The starting design was a 116-residue nanobody against a transposase family protein, of which the sequence shown may be a single domain. Every effect on binding described here, like every structure, came from computational prediction and not from laboratory testing.

Target: MINNVERIKKLKEENYQKIFGIKKNTFDKMLKLLNESYRIEHLRGGHPPKLSVLDRLVIMLSYYRDYRTMENIAFEYGVAKSTICECVKWVENILIKSEEFSLPKKGNLSGTLR

Starting nanobody: QVQLVESGGGLVQPGGRLRLSCAASGFTSPRYQFQWYRQSPGTERELVAAINIRRDKTDYGDSVKGRFTISRDNAKTTVYLEMNSLKPEDTATYYCSATEGFRFYWGRGTQVTVSS

Here is the predicted structure of the unmutated complex.
């Protein structure tokens, strides 16, 4: 099982740009927004998701920066391709609706605050 | 610095066989996954095959399943793609790639051409 919580703990701030194509401050702001959106959607609880909010953000950034296919990401995380597709769409929609970040072309991701 | 160097590409007739190799070096941990992608002109890259760290899980694109086999030799840090029953549709640049933590690496590619 992928453990992105532990991986993030080991990632130095200076490497966020190289790894994700965005600075840590931008990453943290995206994560905060996505966590709030998830919380609102799940106010009544429910089963833990297969992919955490952190996982979903990492997946979306990897898909856009690394020219990876959704099939390959699904193999890495041990989930269905459709789960990855829904994940990327979910993150994209939230970031677009916020109007705080530019939606990049695939392979040229950038994030900015308004 | 991670390097991935593909070899074994070439021209082959339909129904033929090829074996691609990708020599890898420079990883900072033993935890990495290998995959092969391919790309024809005017198309997006597609996943051909993937193999996990332990070699006990593999995945294949639908169009190559049953014809291609991915394997890895951890002692040599090398991943292979055995390609059998090759078709003109398999003509592409084949890229080795690897995943290590958050990092994703690409090789330079090797050309495979299947033609009479």
């Amino acid at each position: 099982m992928i453990n992105n919580v532990e991986r993030i703990k080991k990632l130095k701030e200076e490497n966020y740009q190289k790894i994700f194509g965005i600075k840590k401050n931008t990453f943290d702001k995206m994560l905060k927004l996505l966590n709030e959106s998830y919380r609102i959607e799940h106010l009544r609880g429910g089963h833990p998701p297969k992919l955490s909010v952190l996982d979903r953000l990492v997946i979306m950034l990897s898909y856009y920066r690394d020219y990876r296919t959704m099939e390959n990401i699904a193999f890495e995380y041990g989930v269905a391709k459709s789960t990855i597709c829904e994940c990327v769409k979910w993150v994209e929609n939230i970031l677009i609706k916020s109007e705080e970040f530019s939606l990049p072309k695939k392979g040229n991701l950038s994030g900015t605050l308004r | 610095q991670v390097q991935l160097v593909e070899s074994g590409g070439g021209l082959v007739q339909p129904g033929g066989r090829l074996r691609l190799s990708c020599a890898a070096s420079g990883f900072t941990s033993p935890r990495y996954q290998f995959q092969w992608y391919r790309q024809s002109p005017g198309t997006e890259r597609e996943l051909v095959a993937a193999i996990n760290i332990r070699r006990d899980k593999t995945d294949y694109g639908d169009s190559v399943k049953g014809r291609f086999t991915i394997s890895r030799d951890n002692a040599k840090t090398t991943v292979y793609l055995e390609m059998n029953s090759l078709k003109p549709e398999d003509t592409a640049t084949y890229y080795c790639s690897a995943t290590e933590g958050f990092r994703f690496y690409w090789g330079r590619g090797t050309q495979v051409t299947v033609s009479s």

Residues are numbered sequentially along each chain, not by an antibody scheme. Binder Q33 and several CDR2 residues surrounded target F75, while binder Q35 and framework Y37 hydrogen-bonded to N72 on the same helix. In CDR3, F102 lay in a largely hydrophobic patch formed by target N4, R7, I8, L11, I19, F20 and V58. Binder F104 and W106 rested against target residues D66 to R68.

Incorporating Q35T in CDR1 was predicted to reduce affinity. Binder Q35 had hydrogen-bonded to target N72, and the variant could not be placed with confidence. Threonine is probably too short to make that bond.

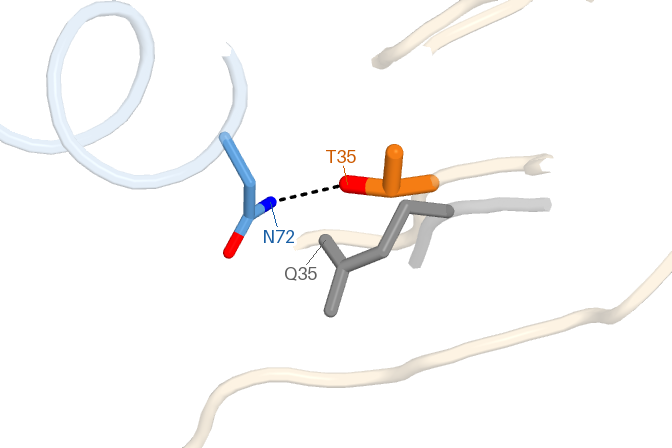
Q35T near target N72, with the old side chain gray, the new one orange and target residues blue. Dashes in these pictures mark polar contacts in a single prediction; the text counts only contacts that most of the models share.

The variant with I51N in CDR2 and F104Y in CDR3 seemed, in the prediction, to bind less strongly than the starting design. Binder I51 had only grazed target F75, whereas F104 lay against D66 and R68. Both replacements added polarity, but no reliable pose emerged and their effects could not be separated.

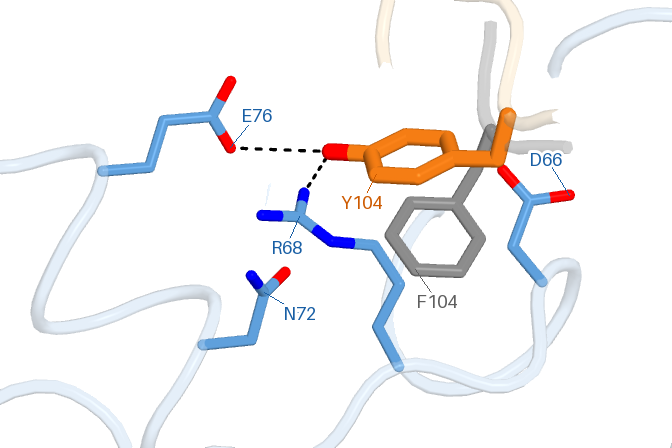
F104Y with target D66, R68, N72 and E76.

K57R in CDR2 gave a binder likely on par with the starting design. Arginine kept the positive charge and the contact with target F75, and added a hydrogen bond to its backbone, while binder F102 lost touch with target N4. The new bond brought no evident benefit, and K57 was retained.

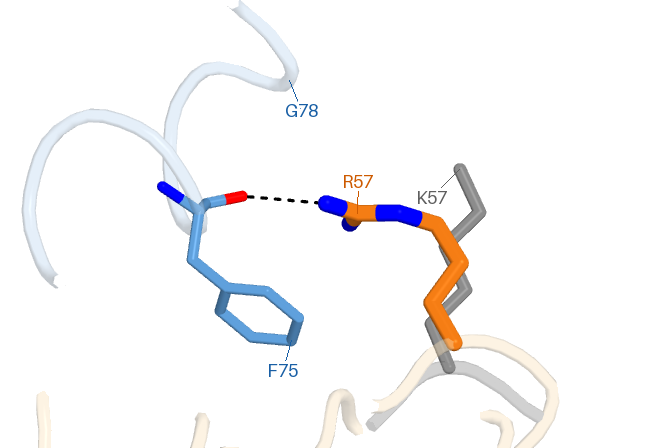
K57R with target F75 and G78.

T58I in CDR2 together with F104M in CDR3 greatly weakened predicted binding. Binder T58 had been at the fringe of target F75, and the ring of F104 had met D66 and R68. The binding mode became uncertain. Losing a flat ring for flexible methionine may have mattered, but so may the added bulk at position 58.

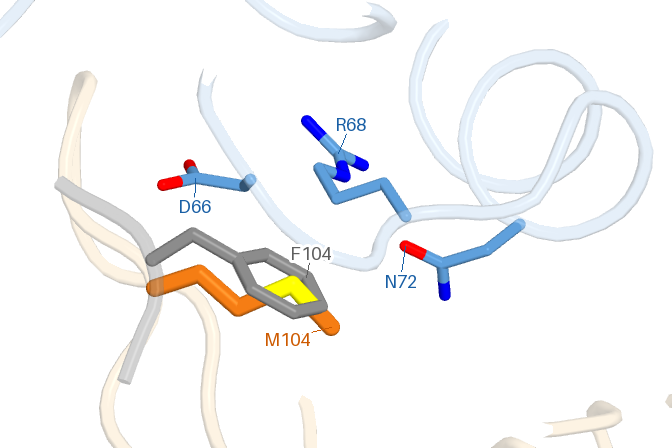
F104M with target D66, R68 and N72.

Incorporating F102T in CDR3 was expected to reduce affinity sharply. Phenylalanine had filled the patch around target L11, I19 and F20, and no dependable pose was found with threonine. A small side chain bearing a hydroxyl is plausibly a poor match for that oily surface.

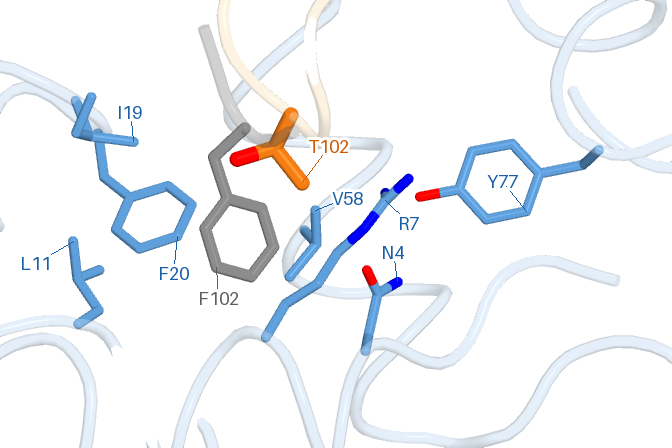
F102T laid onto the earlier design's pose, with target residues including R7, L11, I19, F20 and V58.

The D59L variant, altered in CDR2, appeared in the model to bind more strongly than the starting design. Aspartate had touched target F75; leucine touched both F75 and E71, although binder F102 drew away from target N4. Leucine probably suited the aromatic ring better while removing a negative charge near a glutamate. This became the best design so far.

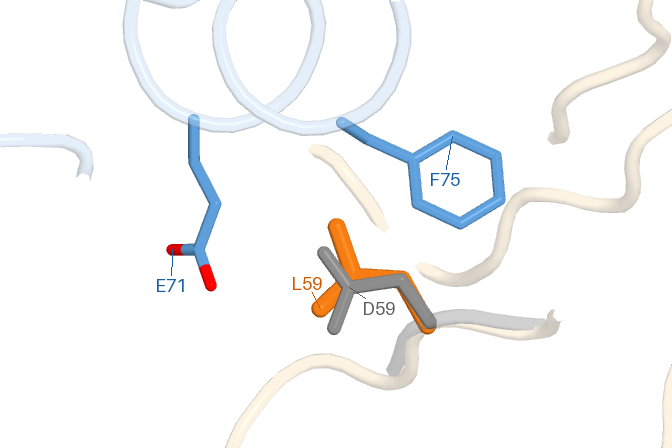
D59L with target E71 and F75.

Q33N in CDR1 with L59D in CDR2 gave what was likely a far poorer binder than the best design so far. Both binder residues had contacted target F75, with L59 also reaching E71, and the variant had no trustworthy pose. The pair shortened one side chain and restored the acid at the other, presumably loosening the hold on F75.

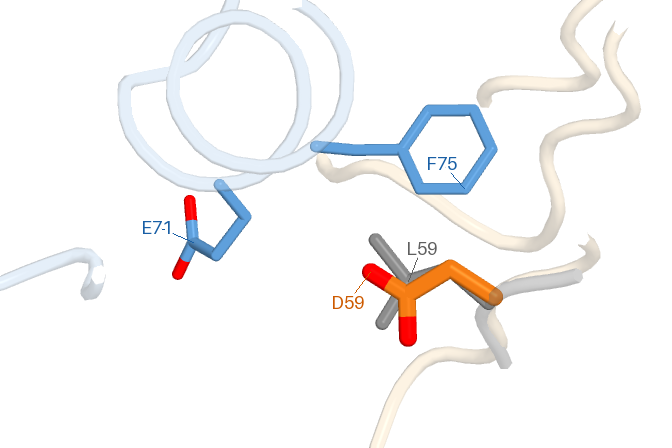
L59D with target E71 and F75.

F104W in CDR3 weakened computed binding. The larger ring kept target R68 but lost D66. Binder R45 gained contact with target Y67, but binder W106 lost a hydrogen bond to the D66 backbone and Q35 sat less closely against target N72. The extra bulk seems to have unsettled its neighbours.

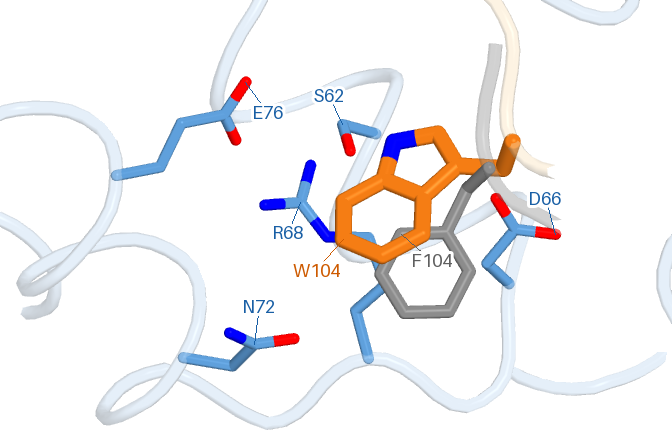
F104W with target S62, D66, R68, N72 and E76.

Incorporating F102V in CDR3 was predicted to leave affinity about the same, and it was not kept. Valine retained target R7, I19 and F20 while giving up I8, L11 and V58. Since valine and threonine are similar in size, the contrast suggested that nonpolar character mattered more than bulk, although threonine had been tried before D59L was present.

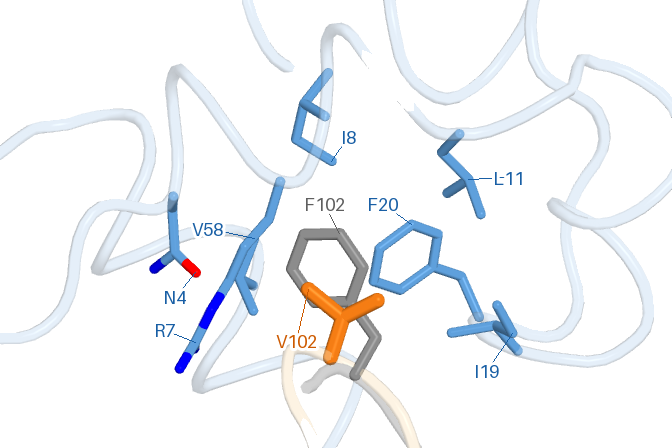
F102V with target residues including R7, I8, L11, I19, F20 and V58.

The R103D variant, altered in CDR3, seemed in the model to bind less strongly than the best design so far. Arginine had lain against target I19, which aspartate scarcely reached, and binder W106 picked up a contact with target L109. The short, charged side chain probably offered too little hydrocarbon to cover the isoleucine.

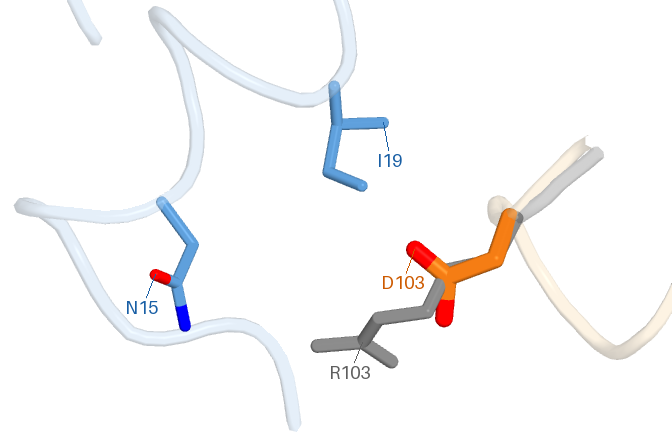
R103D with target N15 and I19.

I51V in CDR2 was likely on par with the best design so far, and was not carried forward. Either side chain only brushed target F75, so removing a carbon changed little at the interface.

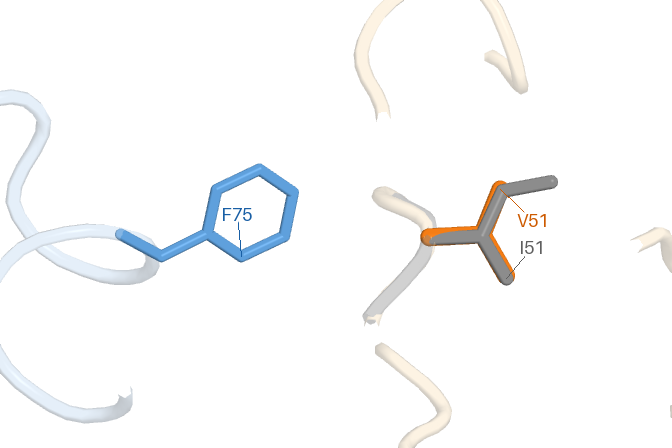
I51V with target F75.

F104A in CDR3 weakened predicted binding. Alanine still touched target D66 and R68 and hydrogen-bonded to D66 through its backbone. Binder R45 newly met target Y67, and binder Y95 and W106 met target L113. However, the hydrogen bonds from binder Q35 to target N72 and from W106 to the D66 backbone disappeared. With the tryptophan result, this suggested that phenylalanine was the size that kept the surrounding contacts aligned.

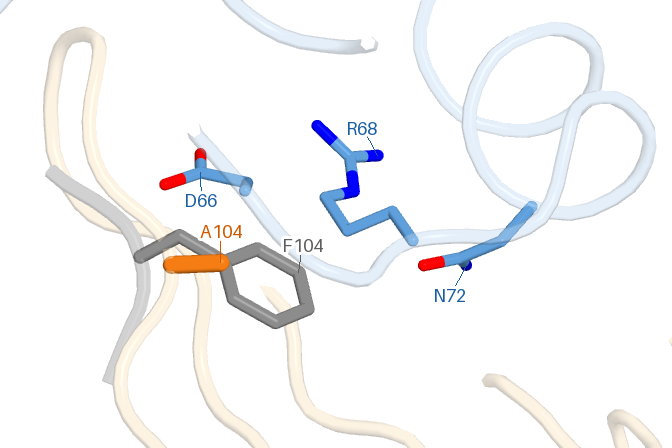
F104A with target D66, R68 and N72.

Incorporating Y32D in CDR1 was predicted to boost affinity. Tyrosine had made no lasting contact, whereas aspartate formed a salt bridge with target R7, which apparently outweighed the nearby like charge of target E76. Binder Q33 also reached E76, R55 hydrogen-bonded to the backbone of target F75, and F102 regained target N4. This design, carrying D59L and Y32D, became the best so far.

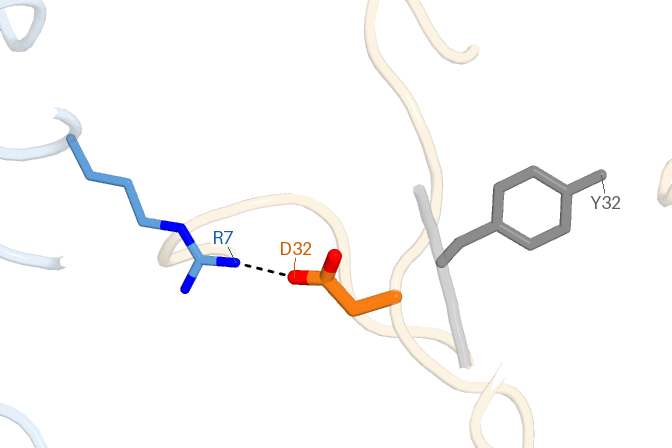
Y32D with target R7.

The variant with R31P in CDR1 and F102L in CDR3 appeared, as modelled, to bind more strongly than the best design so far. Binder position 31 made no persistent contact before or after. Leucine kept target R7, I19 and F20 but released N4, I8, L11 and V58, and binder D32 no longer lay close to target E76. Relief of that repulsion, or stiffening of CDR1 by proline, may have helped, though neither replacement was tested alone. Both were carried forward.

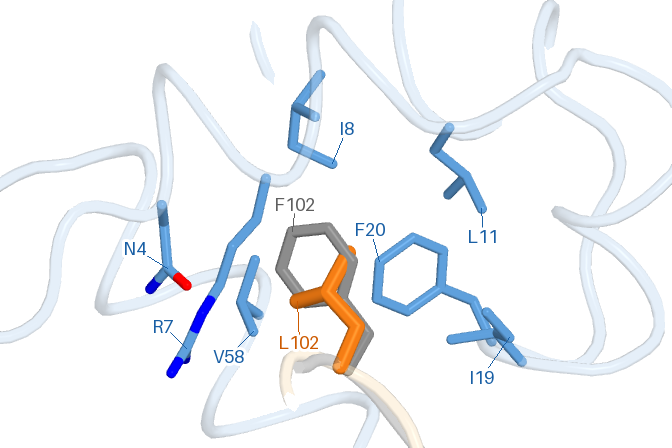
F102L with target residues including R7, I8, L11, I19, F20 and V58.

Q33N in CDR1, this time alone, gave a likely poorer binder than the best design so far. Glutamine had rested against target F75 and E76, which asparagine only skimmed, and binder L102 lost target I19. The amide was unchanged, so the shorter reach was the probable cause.

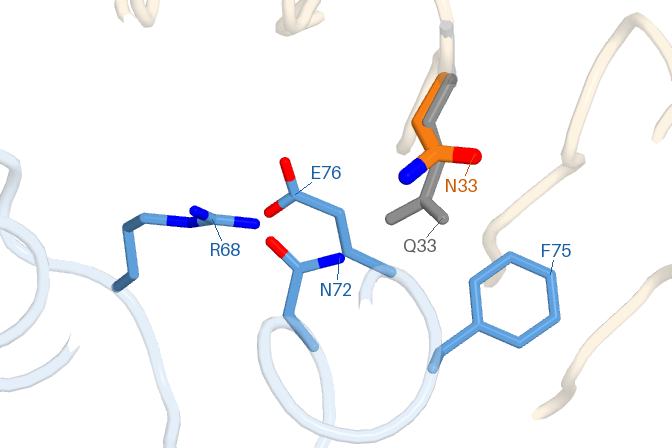
Q33N with target R68, N72, F75 and E76.

R103M in CDR3 had little effect on predicted binding and was not adopted. Methionine kept the contact with target I19 and added one with K18. Taken with the aspartate result, this implied that the position needed a long chain more than a positive charge.

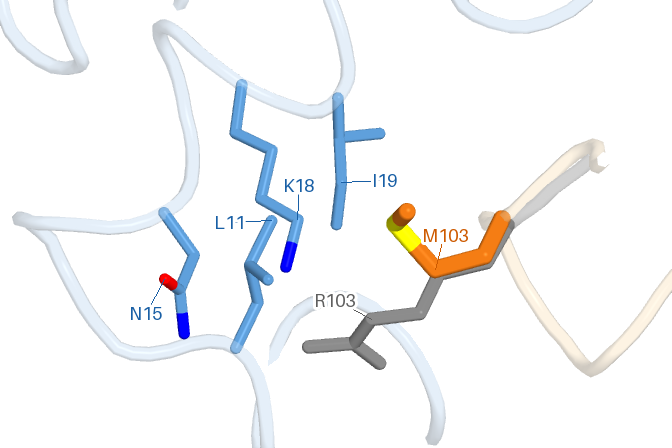
R103M with target L11, N15, K18 and I19.

The best design overall carried R31P, Y32D, D59L and F102L. It was predicted to bind far better than the starting design, and its interface was modelled with confidence.

Final nanobody: QVQLVESGGGLVQPGGRLRLSCAASGFTSPPDQFQWYRQSPGTERELVAAINIRRDKTLYGDSVKGRFTISRDNAKTTVYLEMNSLKPEDTATYYCSATEGLRFYWGRGTQVTVSS

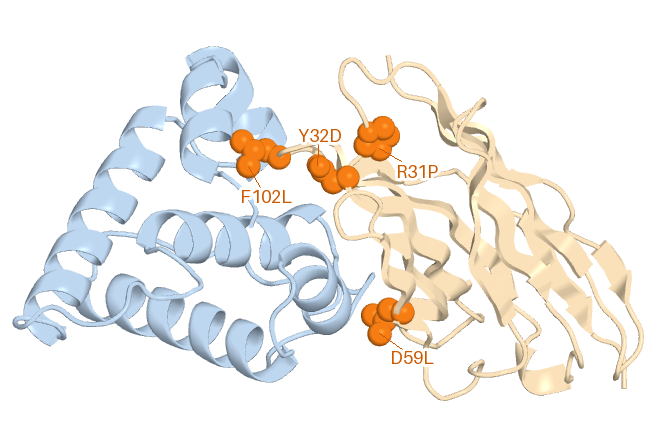
The final complex, with the target pale blue, the binder pale orange and side chains that differ from the start as orange spheres.

The predictions favored a binder that enclosed target F75, with glutamine at position 33 and nonpolar leucine at 59, and that hydrogen-bonded to target N72 through Q35 and Y37. They also favored aspartate at binder position 32 to pair with target R7. In CDR3, they favored a nonpolar but not necessarily aromatic residue at 102 against target I19 and F20, a long side chain at 103 over I19, and phenylalanine at 104 beside D66 and R68. Conservative replacements at binder positions 51 and 57 made little difference. They disfavored shortening Q33 or Q35, threonine at 102, aspartate at 59 or 103, and a much larger or smaller side chain at 104.